Editing a minibinder against a TonB C-terminal domain-containing protein

A proline, its rigid ring set where a loop ran into a helix, was the landmark of the binding site on this target, a TonB C-terminal domain-containing protein from Hyphomicrobiales. Nearby, another helical stretch mixed nonpolar side chains with polar and acidic ones. The binder was a 75-residue miniprotein. All structures and binding changes described here were computed by a model, and none was measured.

Target sequence: MVNRVLGILVMSAVATTASAGDSLNQYILERAASCWTTPTAMRGISFSADVHVSFTREGHVSAIEVVDVEPQTETFKGLANDFAEALKRCSPYVTEGMNEMNLTLSWPL

Starting binder sequence: MSIKDYTVDTVREMVKKLDDASDIIFVFQLLVDVSGNKKLKEFFKKHLGTKESYAEYDIEAEDARKIVLNSLDEV

Structure prediction before any mutation:
């Protein structure tokens, strides 16, 4: 009885309550971060960036636009641009048929 | 450490320990942005110029360190 209840909860992934887009966004962000060489000082810094990304059918990044950064300074604009380059470097992605996405990077991940 | 912890004194100590020119320039740029110090902004522009990213500077770490430490000593 306990095993069936635990199995059902795991199988349903009800605990996630997240939409499929949240899982895809997180996968893309984490994969891009693996290609991102960050400055050492970022360990103690929080920032966010909104990026709009276009993909080919094969999952290659075809275009990126950095839409916003917070804090809105030249330093964080540079970080967001550097993240966009890392996102390109980790191409291709498994995009589940999406040809474009809005991603919010919340650093630290 | 928050952005507000970036002061001339804390950045000086960081810059002494950092091994990479990109890291040195990053913390200096962050100090300029956070402090609003016009003199540091002028030193950054004068000695490093303007690039789109801290990662675009082609400079040796020791040269970047000297530039930043000298700039910090003048404010």
């Amino acid at each position: 009885m306990v095993n069936r209840v635990l199995g059902i909860l795991v199988m349903s992934a009800v605990a996630t309550t997240a939409s499929a887009g949240d899982s895809l966004n997180q996968y893309i962000l984490e994969r891009a971060a693996s290609c991102w060489t960050t400055p050492t000082a970022m360990r103690g810094i929080s920032f966010s960036a909104d990026v709009h990304v276009s993909f080919t059918r094969e999952g290659h990044v075809s275009a990126i636009e950095v839409v916003d950064v917070e804090p809105q300074t030249e330093t964080f604009k540079g970080l967001a641009n550097d993240f966009a380059e890392a996102l390109k470097r980790c191409s291709p992605y498994v995009t589940e048929g999406m040809n474009e996405m809005n991603l919010t990077l919340s650093w630290p991940l | 450490m928050s952005i507000k912890d970036y002061t001339v004194d804390t950045v000086r100590e960081m810059v002494k320990k950092l091994d990479d020119a990109s890291d040195i320039i990053f913390v200096f740029q962050l100090l300029v942005d956070v402090s609003g110090n016009k003199k540091l902004k002028e030193f950054f522009k004068k000695h490093l110029g303007t690039k789109e990213s801290y990662a675009e500077y082609d400079i040796e770490a020791e040269d970047a360190r000297k530039i930043v430490l000298n700039s910090l000593d003048e404010v």

At the start, the binder's second helix supplied much of the interface. Its Asp23 met the target's Pro39 and Thr40, its Phe26 lay among mostly nonpolar target residues, and its Gln29, Leu30 and Asp33 gathered around target Thr75. From the binder's loops, Tyr54 reached between target Pro39 and Asp82, while Ile3 and Tyr6 touched target Phe76 and Ile45, respectively. Each mutant was compared with the current lead, the best design up to that point.

M1L changed the binder's first residue, a loop methionine that only grazed target Gly44 and Ile45. Predicted binding was about the same, and the edit was not kept. Leucine made equally faint contact, probably leaving little for either side chain to contribute. A hydrogen bond also appeared between binder Ser53 and target Asp82, without evident benefit.

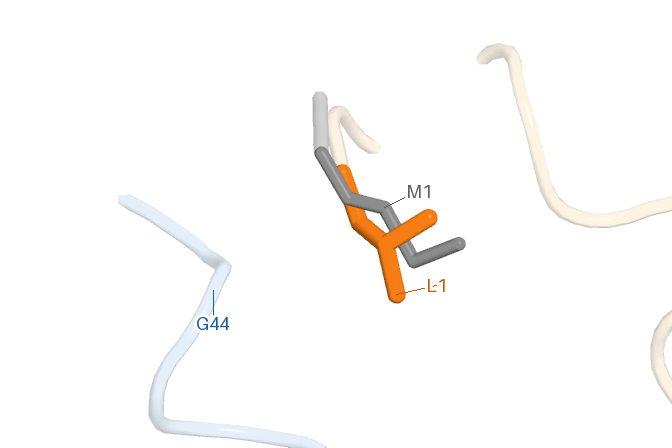
M1L near target Gly44, with the old side chain in gray, the new one in orange and the target in blue. The close-ups each come from a single predicted structure, whose polar contacts are dashed; some don't hold up in repeat predictions, and the text doesn't count them.

S22A replaced a serine in the binder's second helix that had no consistent contact with the target. The modelled interaction got much stronger, and this mutant became the current lead. Alanine only brushed target Thr38 and Pro39, but the neighboring binder Asp23 gained contact with target Ala41 and a hydrogen bond to its backbone, while binder Phe26 lost touch with target Ile45. Alanine favors helices more than serine does, so it may have steadied this segment while staying small enough to sit near the target's loop.

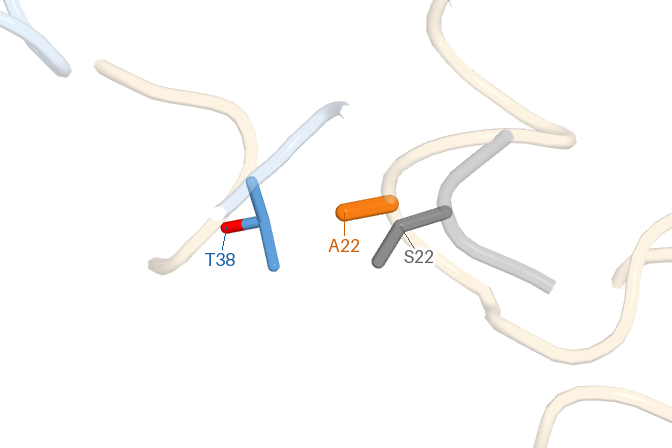
S22A beside target Thr38.

S53K put lysine in place of a binder loop serine that rested against target Asn81 and Asp82. The predicted effect was strongly negative, so serine stayed. Lysine still touched Asn81 and formed a salt bridge with target Glu85, but it left Asp82. Binder Asp23 also lost its hold on target Ala41, as did binder Tyr54 on target Pro39. Accommodating the long side chain may have shifted the binder, at a cost that the new charge pair could not repay.

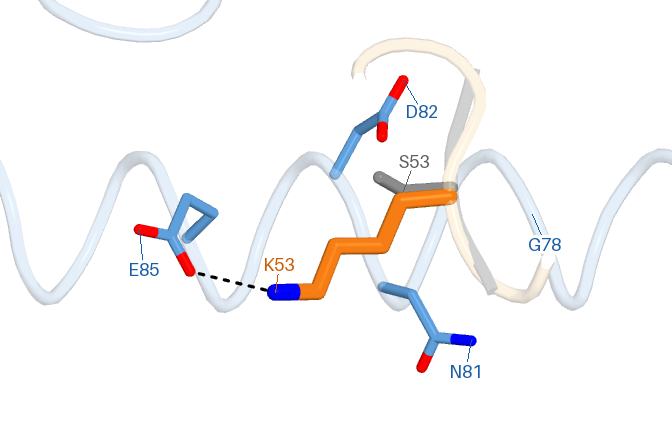
S53K with target Gly78, Asn81, Asp82 and Glu85.

In the binder's second helix, D23V removed an aspartate that lay against target Pro39, Thr40 and Ala41 and hydrogen-bonded to the latter two. The modelled interaction was essentially unchanged, and the current lead stood. Valine touched only target Thr38, and binder Phe26 traded target Pro39 for Thr38 as well. The lost hydrogen bonds may have been worth little overall, since an aspartate must shed water to form them.

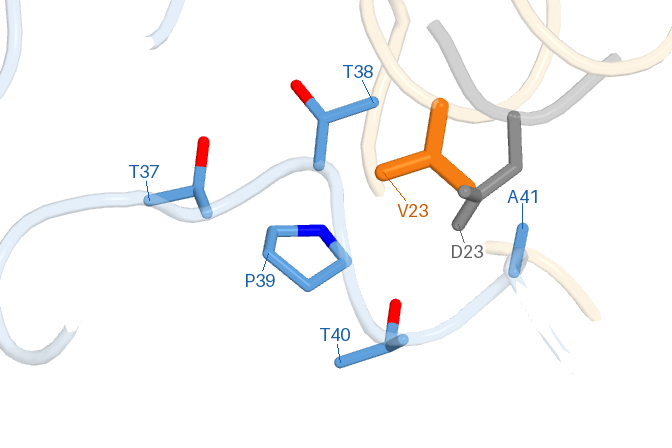
D23V along the target stretch from Thr37 to Ala41.

T50Q/E52K altered two binder loop residues: Thr50, in faint contact with target Glu74, and Glu52, whose backbone hydrogen-bonded to target Asn81. Predicted binding was much stronger, and both edits were carried forward. Gln50 settled against Glu74, while Lys52 kept the backbone bond and also leaned on Asn81. Elsewhere, binder Phe26 regained target Ile45 and binder Tyr54 reached target Thr75. Replacing a negative charge plausibly suited a target surface bearing Glu74, Asp82 and Glu85, though this mutant could not separate the two edits.

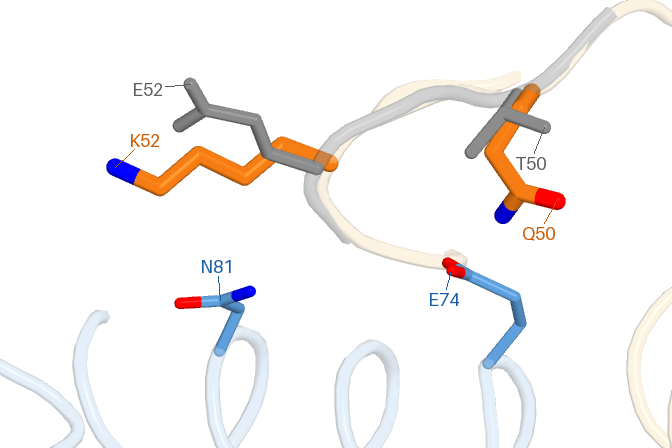
T50Q/E52K with target Glu74 and Asn81.

F26Y added a hydroxyl to the binder's helical Phe26, whose ring sat among target Pro39, Ala41, Met42, Ile45, Thr75 and Leu79. This edit was expected to hurt badly and was dropped. The mutant could not be placed reliably on the target, so its contacts were unknown. A likely explanation was that the largely nonpolar pocket had neither room nor a good partner for the hydroxyl.

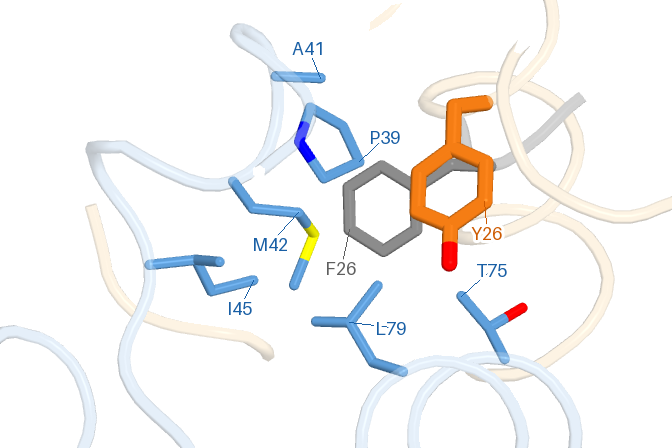
F26Y among target Pro39, Ala41, Met42, Ile45, Thr75 and Leu79.

A22N returned to the binder's helical Ala22, which in the current lead rested on target Pro39. The modelled interaction got much weaker, and alanine was retained. Asparagine found no lasting contact, and hydrogen bonds vanished between binder Asp20 and target Thr38, binder Asp23 and target Ala41, and the backbone of binder Ala55 and target Asp82. Like the original serine, asparagine is polar and a poorer helix former than alanine, which may explain why both fared worse here.

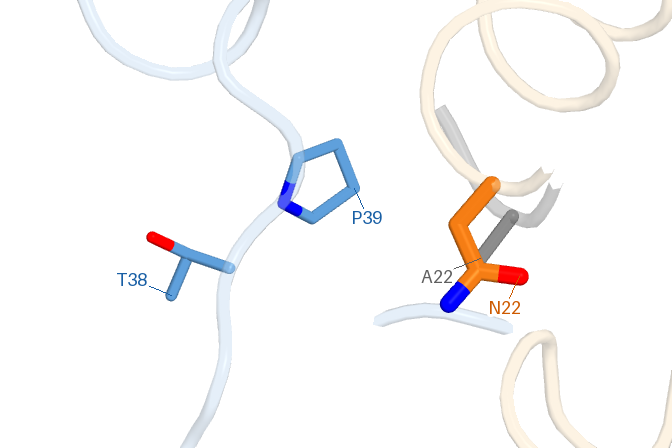
A22N next to target Thr38 and Pro39.

Y54S shortened a binder loop tyrosine that touched target Pro39, Thr75, Gly78, Leu79 and Asp82. The tyrosine also hydrogen-bonded to the backbone of Thr75 and, through its own backbone, to Asp82. Predicted binding was far weaker, and the edit was discarded. Serine made no stable contact, and the adjacent binder Ser53 came away from target Asn81 and Asp82. The ring had apparently both covered this surface and held the surrounding loop against it.

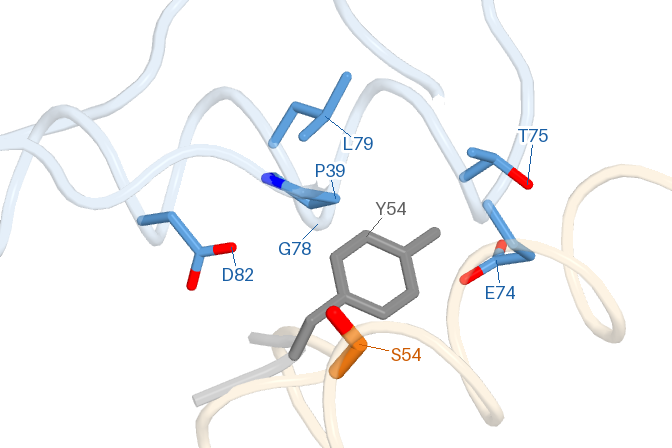
Y54S with target Pro39, Thr75, Gly78, Leu79 and Asp82.

Y54I put a branched, nonpolar side chain in place of the same binder tyrosine, which spanned target Pro39 and the helix carrying Leu79. The predicted effect was large and negative, leaving the current lead in place. Isoleucine kept only the contact with Leu79 and the backbone bond to target Asp82. Nonpolar character alone seemed insufficient without the reach, flat face or hydroxyl of tyrosine.

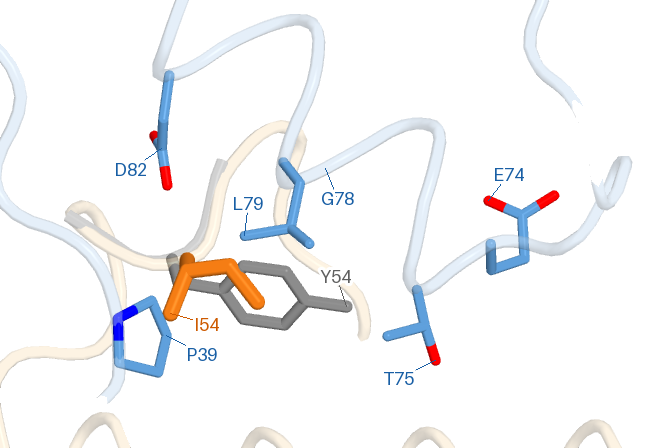
Y54I with target Pro39, Thr75, Gly78, Leu79 and Asp82.

F26Q exchanged the binder ring lodged among target Met42, Ile45, Leu79 and their neighbors for a flexible amide. Predicted binding was much weaker, so phenylalanine remained. No trustworthy arrangement of the complex emerged. Glutamine probably could not match the ring's nonpolar surface, and burying its amide would have meant giving up favorable bonds to water.

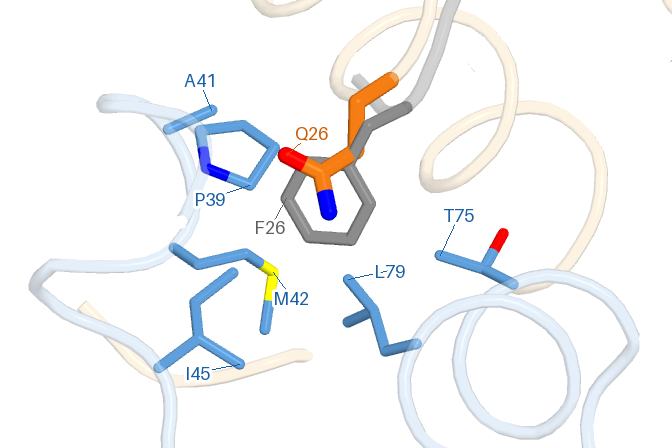
F26Q amid target Pro39, Ala41, Met42, Ile45, Thr75 and Leu79.

Y54R introduced a positive charge where the binder's tyrosine lay along the target helix from Thr75 to Asp82. The modelled interaction got far weaker, and the edit was set aside. Arginine formed a salt bridge with Asp82, kept the backbone bond to it, touched target Pro39 and hydrogen-bonded to the backbone of target Thr37. However, it left target Thr75, Gly78 and Leu79. The new polar links appeared to be a poor substitute for a ring seated on that helix.

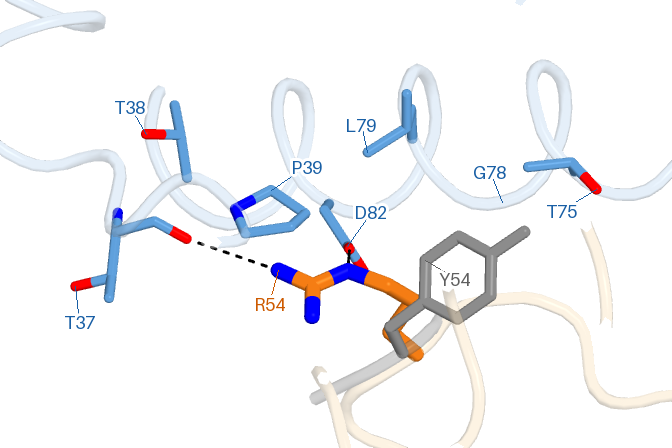
Y54R with target Thr37, Pro39, Thr75, Gly78, Leu79 and Asp82.

Q50G stripped the side chain from the binder loop glutamine that leaned on target Glu74. The predicted effect was about neutral, and glutamine was kept. Glycine had no regular target contact, and packing was lost between binder Lys52 and target Asn81 and between binder Tyr54 and target Thr75. The glutamine therefore looked dispensable, hinting that the earlier paired gain owed more to E52K.

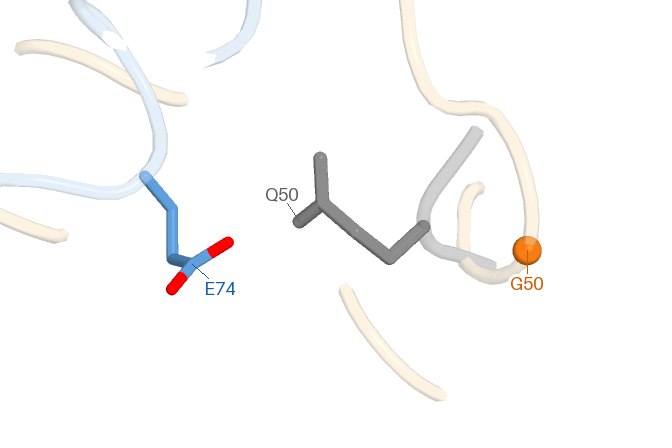
Q50G beside target Glu74.

L18Y placed tyrosine at a binder loop position where leucine had made no sustained contact with the target. The edit was expected to help, and it joined the current lead. Tyrosine rested against target Ala41, with no other change in contacts. The longer side chain may have covered a little more nonpolar surface at the edge of the site.

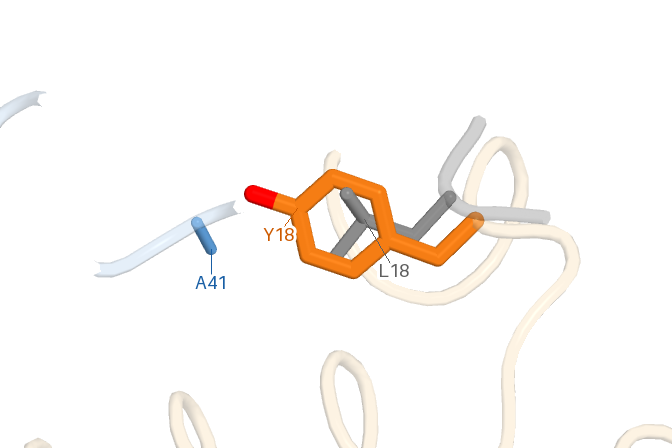
L18Y near target Ala41.

Y18M then swapped that binder tyrosine, lying on target Ala41, for methionine. Predicted binding hardly moved, and tyrosine stayed. Methionine only skimmed Ala41, while binder Ala22 shifted from target Pro39 to Thr38. Firm contact with Ala41 thus did not fully explain the gain over leucine. A longer reach, shared by tyrosine and methionine, may have mattered more than a ring.

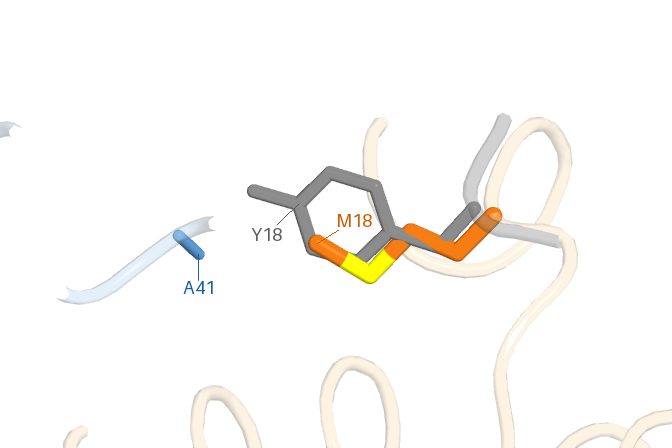
Y18M near target Ala41.

F26L put a smaller hydrocarbon side chain in place of the binder phenylalanine enclosed by target Pro39, Ala41, Met42, Ile45, Thr75 and Leu79. The modelled interaction got weaker, and the edit was not adopted. Leucine kept most of these contacts but fell short of Ala41 and Ile45, and binder Ala22 and Tyr54 both lost target Pro39. It seemed to suit the pocket's chemistry while underfilling it, consistent with a milder penalty than the more polar tyrosine and glutamine had incurred.

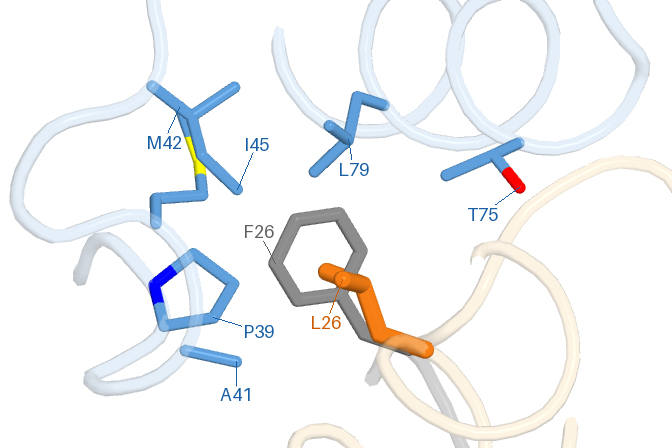
F26L among target Pro39, Ala41, Met42, Ile45, Thr75 and Leu79.

One turn along the binder helix, L30F enlarged a leucine that touched target Thr75 and Phe76 and made a backbone hydrogen bond to Thr75. The predicted effect was negative, so leucine remained. Phenylalanine preserved those contacts and added target Ile45. Although some other contacts appeared, binder Ala22 and Tyr54 parted from target Pro39, and binder Asp23 lost its bond to target Ala41. The extra bulk may have nudged the binder off its seat around the proline.

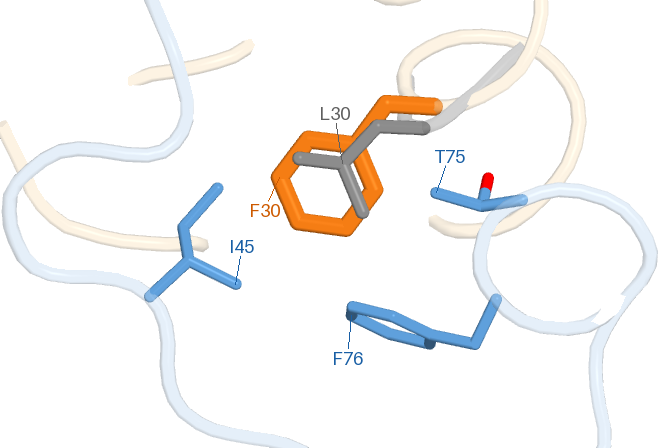
L30F with target Ile45, Thr75 and Phe76.

D23E/A55I lengthened the binder's helical Asp23, which touched target Pro39 and bonded to Thr40 and Ala41, and enlarged its loop Ala55, whose backbone bonded to target Asp82. Together the edits were expected to hurt greatly, and neither was kept. Glu23 held on to Pro39 and Thr40 but lost the bond to Ala41, while Ile55 gave up the Asp82 bond and touched target Glu85. Binder Ala22 and Tyr54 lost Pro39, and binder Phe26 lost target Ile45. Added bulk at either position could have disturbed the fit.

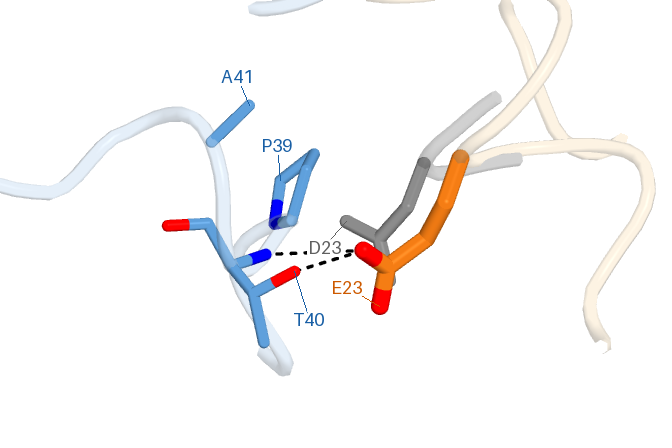
D23E with target Pro39, Thr40 and Ala41.

L30A/Y54G trimmed both the binder's helical leucine, which lay on target Thr75 and Phe76, and its loop tyrosine, which stretched between target Pro39 and Asp82. Predicted binding was far weaker, and the current lead was unchanged. The binder's position on the target became too uncertain to read contacts from. Losing the tyrosine might have been enough, given its other replacements, so the cost of L30A itself remained unknown.

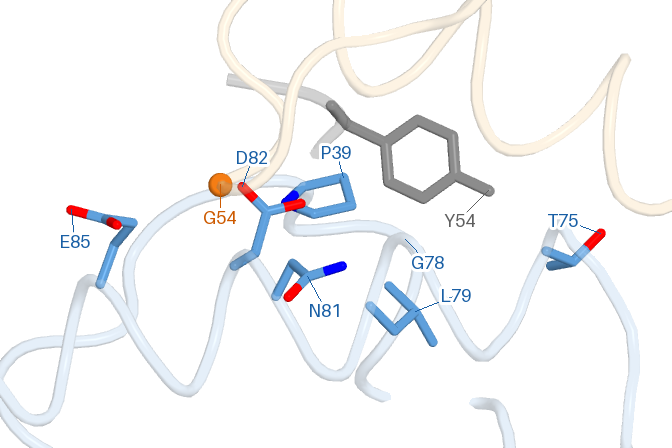
Y54G laid onto the earlier design's pose, with target Pro39, Thr75, Gly78, Leu79 and Asp82.

V27L/K52N changed the binder's helical Val27, which lightly touched target Ala41, and its loop Lys52, which lay against target Asn81 and bonded to it through the backbone. The modelled interaction stayed about level, and the pair was not carried forward. Leu27 made firmer contact with Ala41, while Asn52 kept only the backbone bond. Unless the edits offset each other, position 52 did not need a positive charge, and removing the original glutamate may have been what counted earlier.

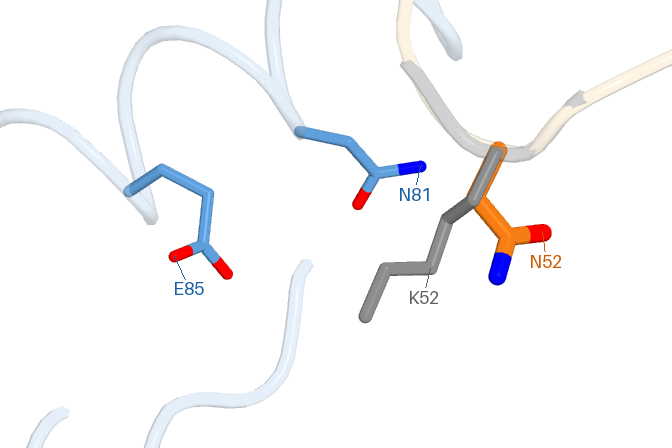
K52N with target Asn81 and Glu85.

The best design overall carried L18Y/S22A/T50Q/E52K. Its predicted binding was much stronger than that of the starting binder, and its interface was modelled with confidence.

Final binder sequence: MSIKDYTVDTVREMVKKYDDAADIIFVFQLLVDVSGNKKLKEFFKKHLGQKKSYAEYDIEAEDARKIVLNSLDEV

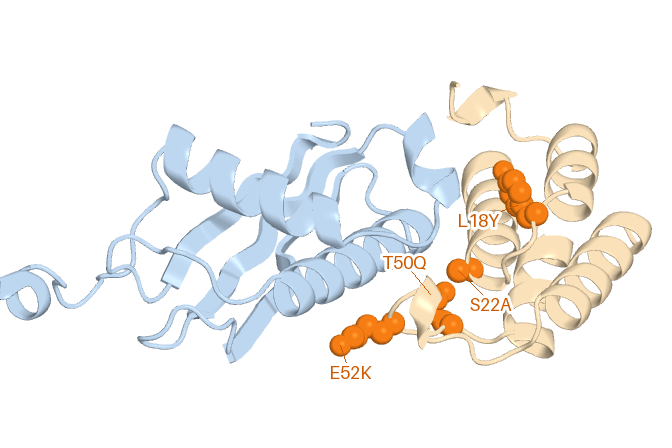
The whole final complex, with the target in pale blue, the binder in pale orange and the side chains that differ from the start as orange spheres.

The predictions favored a binder built around two aromatic anchors: phenylalanine at 26, filling the nonpolar pocket lined by target Pro39, Met42, Ile45 and Leu79, and tyrosine at 54, lying along the target helix from Thr75 to Asp82. Every replacement tried at either position was expected to hurt. Around them, the binder did best with alanine at 22, serine over lysine at 53, and leucine over phenylalanine at 30. Binder Gln29 and Asp33 also held target Thr75, though neither was varied.

At the binder's edges, the predictions favored tyrosine or methionine at 18 and, less certainly, a residue without negative charge at 52, while tolerating valine at 23 and glycine at 50. They argued against polar groups in the phenylalanine's pocket, extra bulk at 22, 30 or 53, and salt bridges gained at the expense of the anchors' close fit.